Changing an antibody interface against ribonuclease VapC

Target, the bacterial ribonuclease VapC: MAVLLDTNVVSELLRPSPNPTVERWVAGHEAADLCFSAVGEAELRYGVALLPAGRRRDALAGAVEAILREDFEDRLLPFDSRAAREYANIAASRRIAGRPVAPGNCQIAAIARSRGLTVATRNVRDFADMEIELVDPWAKP

Starting antibody Fv: VH: QVQLVQSGAEVKKPGASVKVSCKASGYTATTRNLHWVRQAPGQGLEWMGYINFYDGDPKYNEKFKGKATMTSDTSASTAYMELSSLRSDDTAVYYCARTGILSKPFKYWGQGTTVTVSS VL: DIVMTQSPSTLSASVGDRVTITCKASQSVNNKLAWYQQKPGKAPKLLISDASNLESGVPSRFSGSGSGTEFTLTISSLQPDDFATYFCQQYYDDPITFGQGTKLEIK

Modelled complex:
């Protein structure tokens, strides 16, 4: 089953020395089964933009371009109208339950639900009760 | 896009050393490990190791420890491999290569540098 | 070290033939196997990753299959441009190792 990577998973892979458990989890999948989102792209690019100018910012900017263009090319999923429909249902349900969800997480969940994707994230609790399958790449096998 | 351009062919005598360079260009040039692979004439490919281009930490195939020294110059976007105490069986084409981030195999290769060791 | 053994070492075939090259690993490498094409005087070119994933720009006549210890590269209808040496490579465990190569000669 194809998996939508939350921003924290991709951020980990972009570190100079990523967590070995996450690397092994990624290696256990075919690259074609790993997707990312335009929402996650926005979060990555925003994080780069917040860094002071310098070598660290330039290195991270380069790493972000690499993974988006070299690894996710055709698997960078948009927040489209079908996702927007799912977003409304998720956000409303969570608000009614007194457990509002951050817009970014809700958008990622909505993309995943509109396409029947599992979400890979470190923060599984952020996606609880959204009728999506979840996996934590940091969890031991 | 990403290009790896290597230094030119070298002819050396036994006992000498040689330093091969690999200049990376493109927006991802310095963010990943740069690998070195050799190919003796008419032979297969051997992985020699890599250097982490950004922090300068090398990892060697045990077979080439003491023979190869891998370094980098991030400001020049260039990696180096020095071969010491050259012997005739060090005659080979030496490639630099880089993987994709999702653990893909070597997608990008330099054009190769021929090192010939002869009396 | 994981030893990769290719067969045959040399293969002669005619344009239009279906050819198959086999790669055996000395222990399981799961699906972490790549195939490369190398023409004389050129660097290797990546054809297939993760045993079966065709790289962008590679003709659809190339396909890969297998998992664990046995893998195949298939060219469904051999073209003149396919004359080359082919290598498998495992990237499951360090050190990275390659097969010895299969030279495909067009007869």
């Amino acid at each position: 089953m194809a998996v939508l990577l939350d921003t924290n998973v991709v951020s980990e892979l972009l570190r100079p020395s990523p967590n070995p458990t996450v690397e092994r989890w990624v290696a256990g999948h075919e690259a074609a089964d790993l997707c990312f989102s335009a929402v996650g792209e926005a979060e990555l690019r925003y994080g780069v933009a917040l860094l002071p100018a310098g070598r660290r910012r330039d290195a991270l900017a380069g790493a972000v371009e690499a993974i988006l263009r070299e690894d996710f090319e055709d698997r960078l999923l948009p927040f489209d109208s079908r996702a927007a429909r799912e977003y409304a249902n998720i956000a409303a349900s969570r608000r009614i339950a007194g457990r509002p969800v951050a817009p970014g997480n809700c958008q990622i969940a909505a993309i995943a639900r509109s396409r029947g994707l599992t979400v890979a994230t470190r923060n599984v609790r952020d996606f609880a009760d959204m009728e999506i399958e979840l996996v934590d790449p940091w969890a031991k096998p | 896009q990403v290009q790896l351009v290597q230094s030119g062919a070298e002819v050396k005598k036994p006992g000498a050393s040689v330093k091969v360079s690999c200049k990376a260009s493109g927006y991802t040039a310095t963010t990943r490990n740069l690998h070195w692979v050799r190919q003796a004439p008419g032979q297969g490919l051997e992985w020699m190791g890599y250097i982490n281009f950004y922090d300068g930490d090398p990892k060697y195939n045990e077979k080439f420890k003491g023979k190869a020294t891998m370094t980098s110059d991030t400001s020049a976007s260039t990696a180096y491999m020095e071969l010491s105490s050259l012997r005739s069986d060090d005659t080979a084409v030496y490639y630099c290569a880089r993987t994709g981030i999702l653990s893909k195999p070597f997608k990008y290769w330099g054009q190769g540098t021929t090192v010939t060791v002869s009396s | 070290d994981i030893v990769m053994t290719q067969s045959p070492s040399t293969l002669s075939a005619s344009v239009g033939d279906r050819v198959t090259i086999t790669c055996k690993a000395s222990q399981s490498v799961n699906n972490k196997l790549a195939w490369y094409q190398q023409k004389p005087g050129k660097a290797p070119k990546l054809l297939i990753s993760d045993a079966s994933n065709l790289e962008s720009g590679v003709p659809s006549r190339f396909s890969g299959s297998g998992s664990g210890t046995e893998f195949t590269l298939t060219i469904s209808s051999l073209q003149p441009d396919d004359f080359a040496t082919y290598f498998c490579q495992q990237y499951y465990d360090d050190p990275i190792t390659f097969g010895q190569g299969t030279k495909l000669e067009i007869k």

The site joined a loop at target R15 to P18, a stretch from E23 to L34, and a helical face ending in acidic E70 and D71, near hydrophobic I67 and F72. Antibody residues are marked heavy or light and numbered sequentially along each chain; unmarked residues belong to the target. Every complex was modeled, and every binding outcome was predicted rather than measured.

1. The change heavy L102->A shortened a CDR-H3 leucine that lay against target D71 and F72 and hydrogen bonded to D71 through its backbone. Predicted affinity fell, and the complex could not be modeled reliably. Alanine retains the backbone group, so the loss probably came from removing hydrophobic bulk.

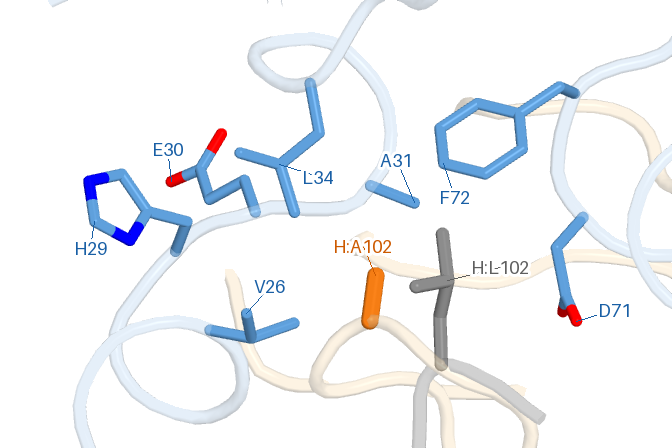
Heavy L102->A near target L34, D71 and F72, with the old side chain gray, the new one orange and target residues blue. Dashes in these pictures mark polar contacts in a single prediction; a bond that most other predictions lack is treated as absent in the text.

2. Heavy N52->L + heavy L102->R replaced a CDR-H2 asparagine that grazed target P16 and the same leucine beside F72. The pair lowered predicted affinity and left the binding geometry uncertain. A charge may have suited the leucine's hydrophobic surroundings poorly, though either change could have been responsible.

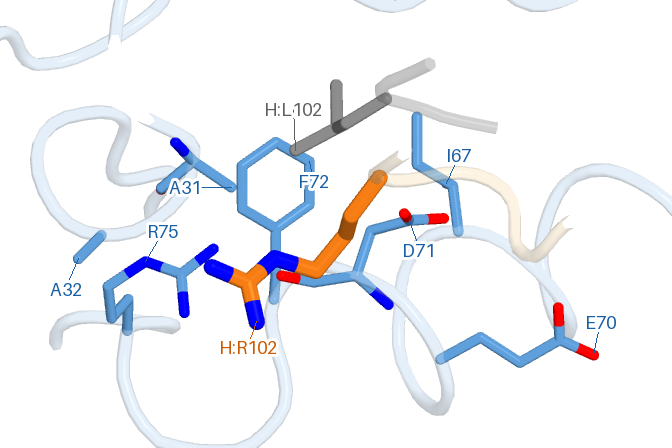
Heavy L102->R, overlaid on the earlier pose, near target I67, D71 and F72.

3. Heavy Y27->R exchanged a CDR-H1 tyrosine resting on target E65 and A66. Predicted affinity dropped, with no dependable placement of the antibody. Despite the nearby acidic residues, a positive charge apparently could not replace the ring's packing.

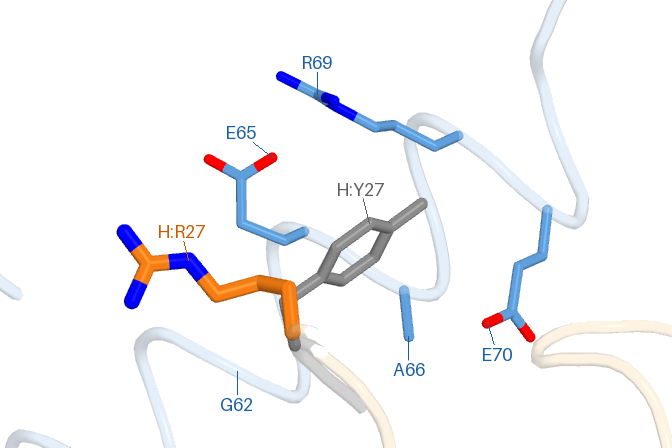
Heavy Y27->R, overlaid on the earlier pose, near target E65, A66 and R69.

4. Heavy Y27->K substituted lysine for that tyrosine against target E65 and A66. Again predicted affinity fell and the new contacts were unresolved. Together, these two designs suggested that a broad ring suited this helix better than a flexible, charged chain.

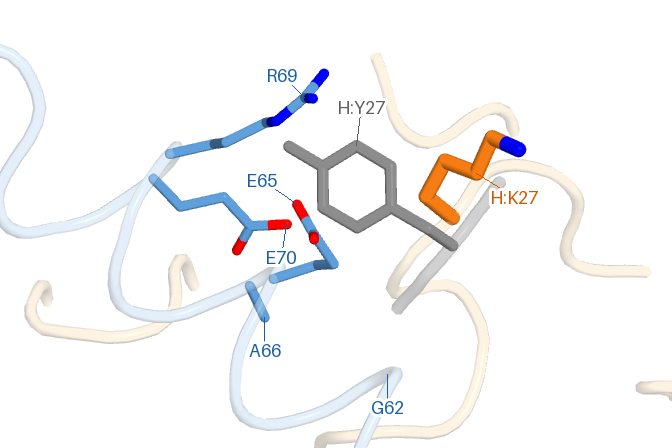
Heavy Y27->K, overlaid on the earlier pose, near target E65, A66 and E70.

5. Heavy T28->W + heavy Y54->E altered a threonine touching target A66 and a tyrosine that only brushed A59. Predicted affinity declined, and no trustworthy complex emerged. Crowding by tryptophan or the cost of desolvating glutamate might explain this, but their effects could not be separated.

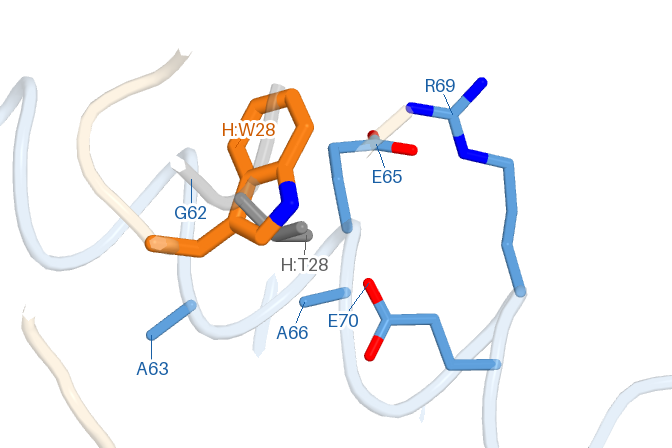
Heavy T28->W near target G62, E65 and A66.

6. Heavy I101->R replaced an isoleucine nestled against target L14, A66 and I67, its backbone bonded to D71. Predicted affinity fell, and the antibody's position was uncertain. Burying a charge in this nonpolar patch was probably costly. The starting antibody remained the best design so far.

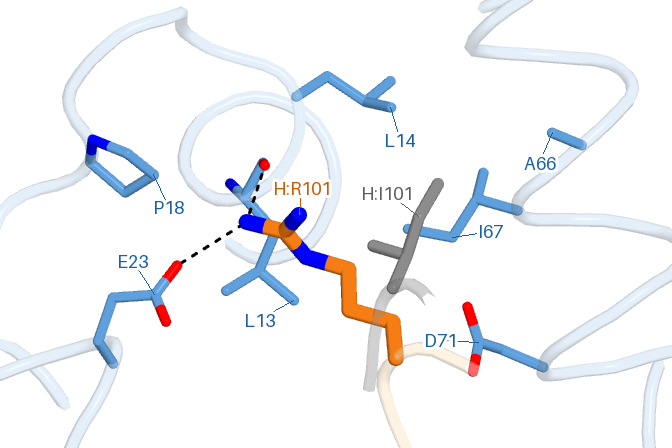
Heavy I101->R near target L14, A66, I67 and D71.

7. Heavy D55->N + light N31->H changed an aspartate with no persistent target contact and a CDR-L1 asparagine that just reached E30. Predicted affinity rose, and both changes were carried forward. Light H31 lay against E30, while heavy N55 grazed S17. The histidine ring may have supplied more packing surface, and removing the aspartate's charge may also have helped.

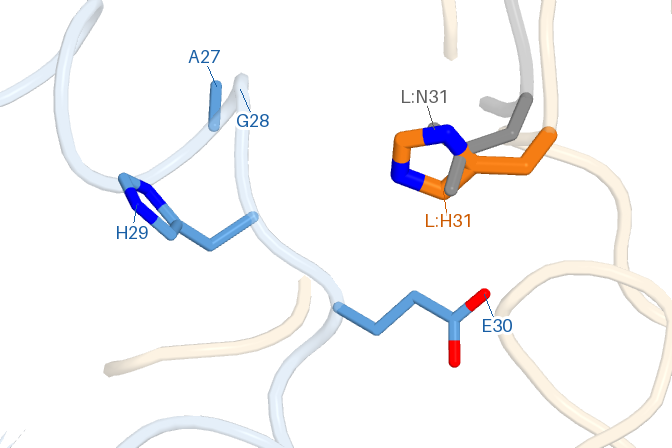
Light N31->H near target H29 and E30.

8. Heavy N52->L + heavy L102->Y replaced the asparagine skimming target P16 and the leucine that now touched I67, D71 and F72. Predicted affinity fell sharply against the best design so far, and no reliable arrangement was found. Tyrosine may have been too large or polar for the leucine's place, although the accompanying change could have contributed.

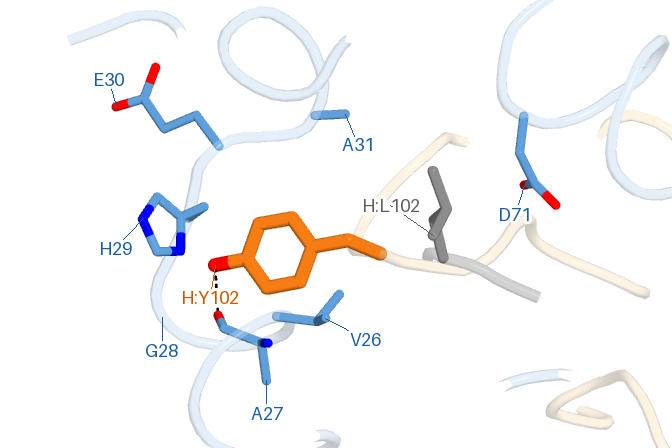
Heavy L102->Y near target V26, A31 and D71.

9. Heavy L102->K + light K32->V altered that leucine and a lysine that touched target A27 and hydrogen bonded to its backbone. The fall in predicted affinity was large, and the new contacts could not be assigned. Plausibly, the design put charge against hydrophobic residues while giving up a hydrogen bond that valine's side chain cannot make.

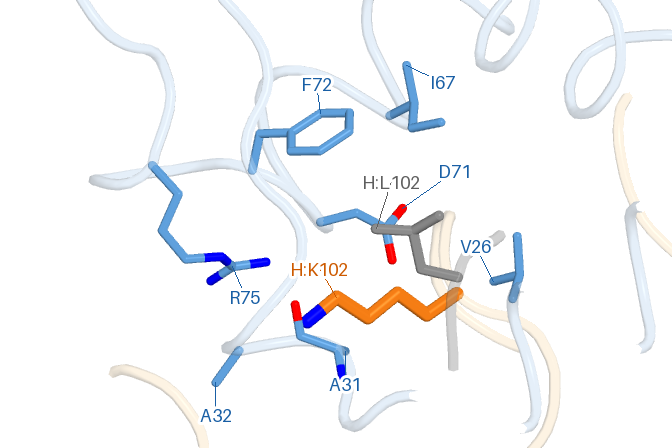
Heavy L102->K, overlaid on the earlier pose, near target I67, D71 and F72.

10. Heavy Y27->D + heavy R32->S changed both ends of a CDR-H1 stretch. The tyrosine covered target E65, A66, R69 and E70; the arginine bonded to the L13 backbone, touched P18 and formed a salt bridge with E23. Predicted affinity went down. Heavy D27 paired with R69, but heavy S32 made no lasting contact, and heavy Y54 left A59. The new salt bridge apparently did not repay these losses.

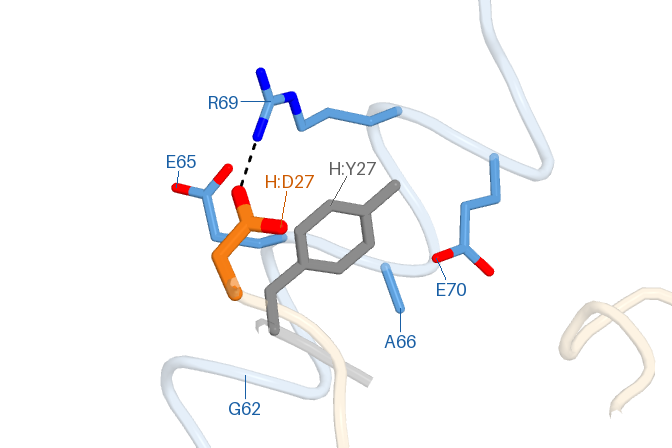
Heavy Y27->D near target E65, A66 and R69.

11. Light D50->E lengthened a CDR-L2 aspartate that hydrogen bonded to the backbone of target A31. Predicted affinity fell. The glutamate merely brushed E30 and A31, and heavy K107 lost its bond to the E70 backbone. With charge unchanged, side-chain length was the likely cause.

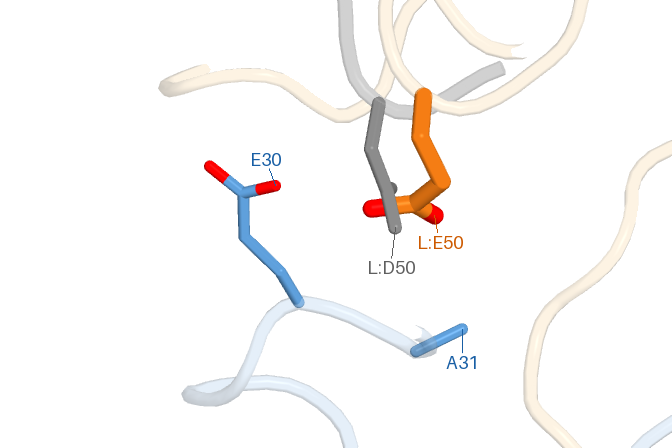
Light D50->E near target E30 and A31.

12. Light H31->N returned the histidine lying on target E30 to asparagine. The reversal lowered predicted affinity. Light N31 hydrogen bonded to E30, and packing shifted elsewhere: heavy Y27 gained G62, heavy Y54 traded A59 for S17, heavy T28 lost A66 and heavy L102 lost I67. This isolated a benefit of histidine, whose packing seemed worth more than the hydrogen bond.

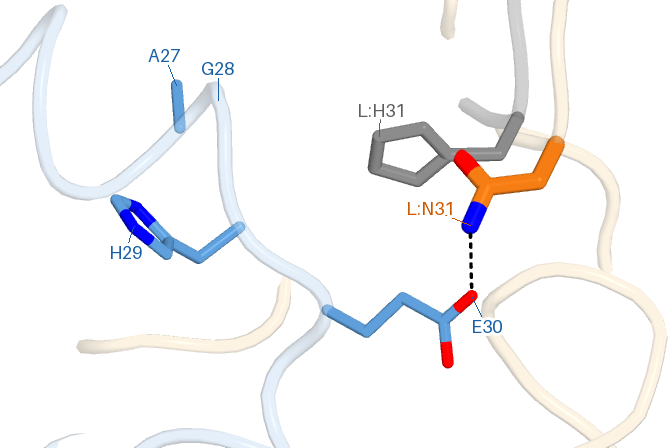
Light H31->N near target G28, H29 and E30.

13. Heavy Y54->R replaced a CDR-H2 tyrosine resting on target P16 and A59. Predicted affinity rose, making this the best design so far. Arginine kept the P16 contact and hydrogen bonded to the L14 backbone. Heavy N52 now bonded to the P16 backbone, heavy R32 touched P16 and heavy T30 met G62, although heavy T28 left A66. A long hydrogen-bond donor probably suited the exposed carbonyls around this loop.

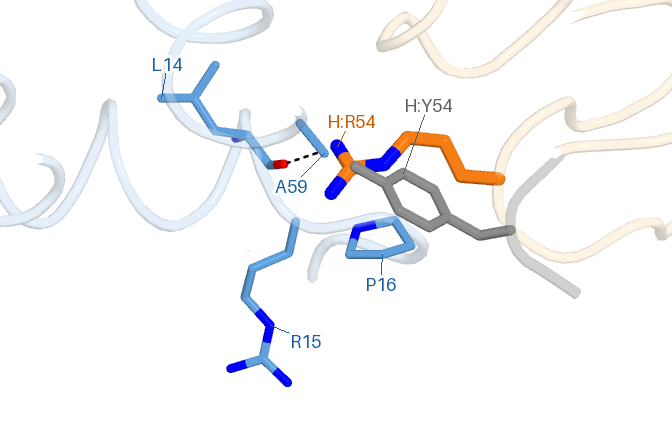
Heavy Y54->R near target L14, P16 and A59.

14. Heavy G100->R + heavy S103->N enlarged two CDR-H3 residues with only glancing contacts, glycine at target E70 and D71 and serine at A31 and D71. Predicted affinity rose greatly, and both changes were kept. Heavy R100 lay along E70, and heavy N103 against A31. Fuller packing and positive charge near the acidic patch were plausible reasons, though no new salt bridge appeared and neither change was tested alone.

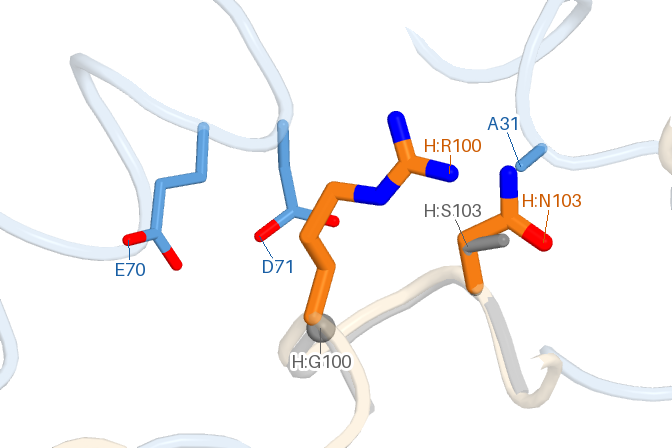
Heavy G100->R + heavy S103->N near target A31, E70 and D71.

15. Heavy T30->D + heavy I101->L changed the threonine on target G62 and the isoleucine on I67, whose backbone bonded to D71. Predicted affinity declined. Leucine kept those contacts and added L13, but aspartate found no steady partner. Heavy Y27 lost its G62 contact and E70 hydrogen bond, and heavy L102 lost I67. Either change may have disturbed the fit along the helix.

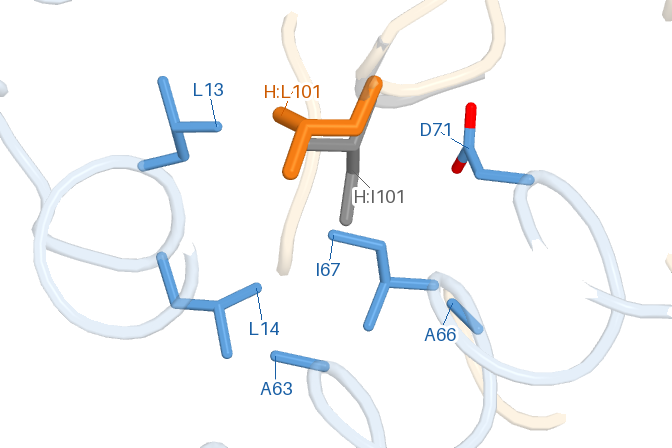
Heavy I101->L near target L13, I67 and D71.

16. Heavy R98->E + heavy R100->D reversed the charges of two arginines, the first salt-bridged to target E70 and the second lying against it. Predicted affinity fell steeply. Heavy E98 lost steady contact, while heavy D100 pressed against the like charges of E70 and D71. Heavy T31 gained A63, but heavy T30 left G62 and heavy R32 released L13 and P18. Repulsion and the lost salt bridge were the likely causes.

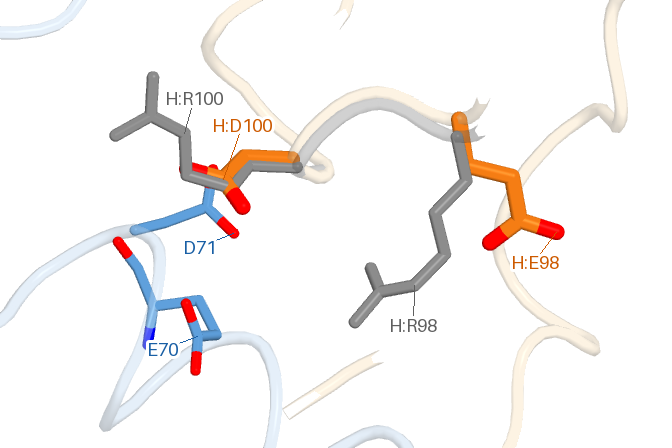
Heavy R98->E + heavy R100->D near target E70 and D71.

Design 14 was the best overall, with a confidently modeled interface and predicted affinity far above the start. It carried heavy Y54->R + heavy D55->N + heavy G100->R + heavy S103->N + light N31->H.

Final antibody Fv: VH: QVQLVQSGAEVKKPGASVKVSCKASGYTATTRNLHWVRQAPGQGLEWMGYINFRNGDPKYNEKFKGKATMTSDTSASTAYMELSSLRSDDTAVYYCARTRILNKPFKYWGQGTTVTVSS VL: DIVMTQSPSTLSASVGDRVTITCKASQSVNHKLAWYQQKPGKAPKLLISDASNLESGVPSRFSGSGSGTEFTLTISSLQPDDFATYFCQQYYDDPITFGQGTKLEIK

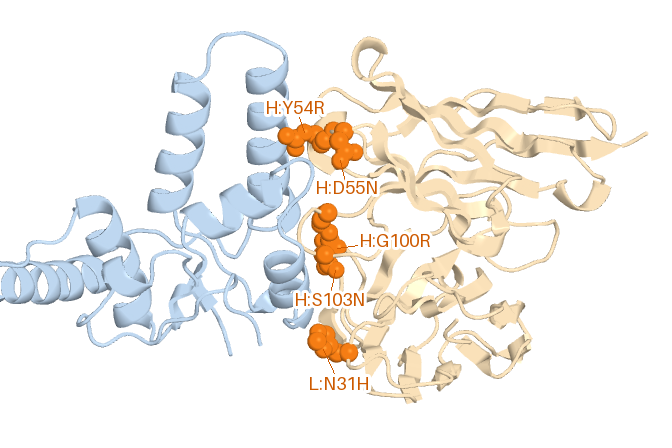
The final complex, with the target pale blue, the antibody pale orange and side chains differing from the start as orange spheres.

The predictions favored a CDR-H3 that met target E70 with positive heavy R98 and R100, and covered the patch around I67 and F72 with aliphatic heavy I101 and L102, their backbones bonded to D71. Aromatic heavy Y27 lay along the same helix. Around target L13 to P18, they favored hydrogen-bonding side chains: heavy R32, N52, R54 and N55. Along A27 to A31, the preferred design used light H31 and heavy N103 for packing, with light K32 and short light D50 bonding to the backbone. The predictions argued against acidic residues facing E70 and D71, charged replacements for heavy Y27 or I101, shrinking heavy L102 and lengthening light D50. Charged or aromatic replacements for heavy L102 were also disfavored, though only tested alongside other changes.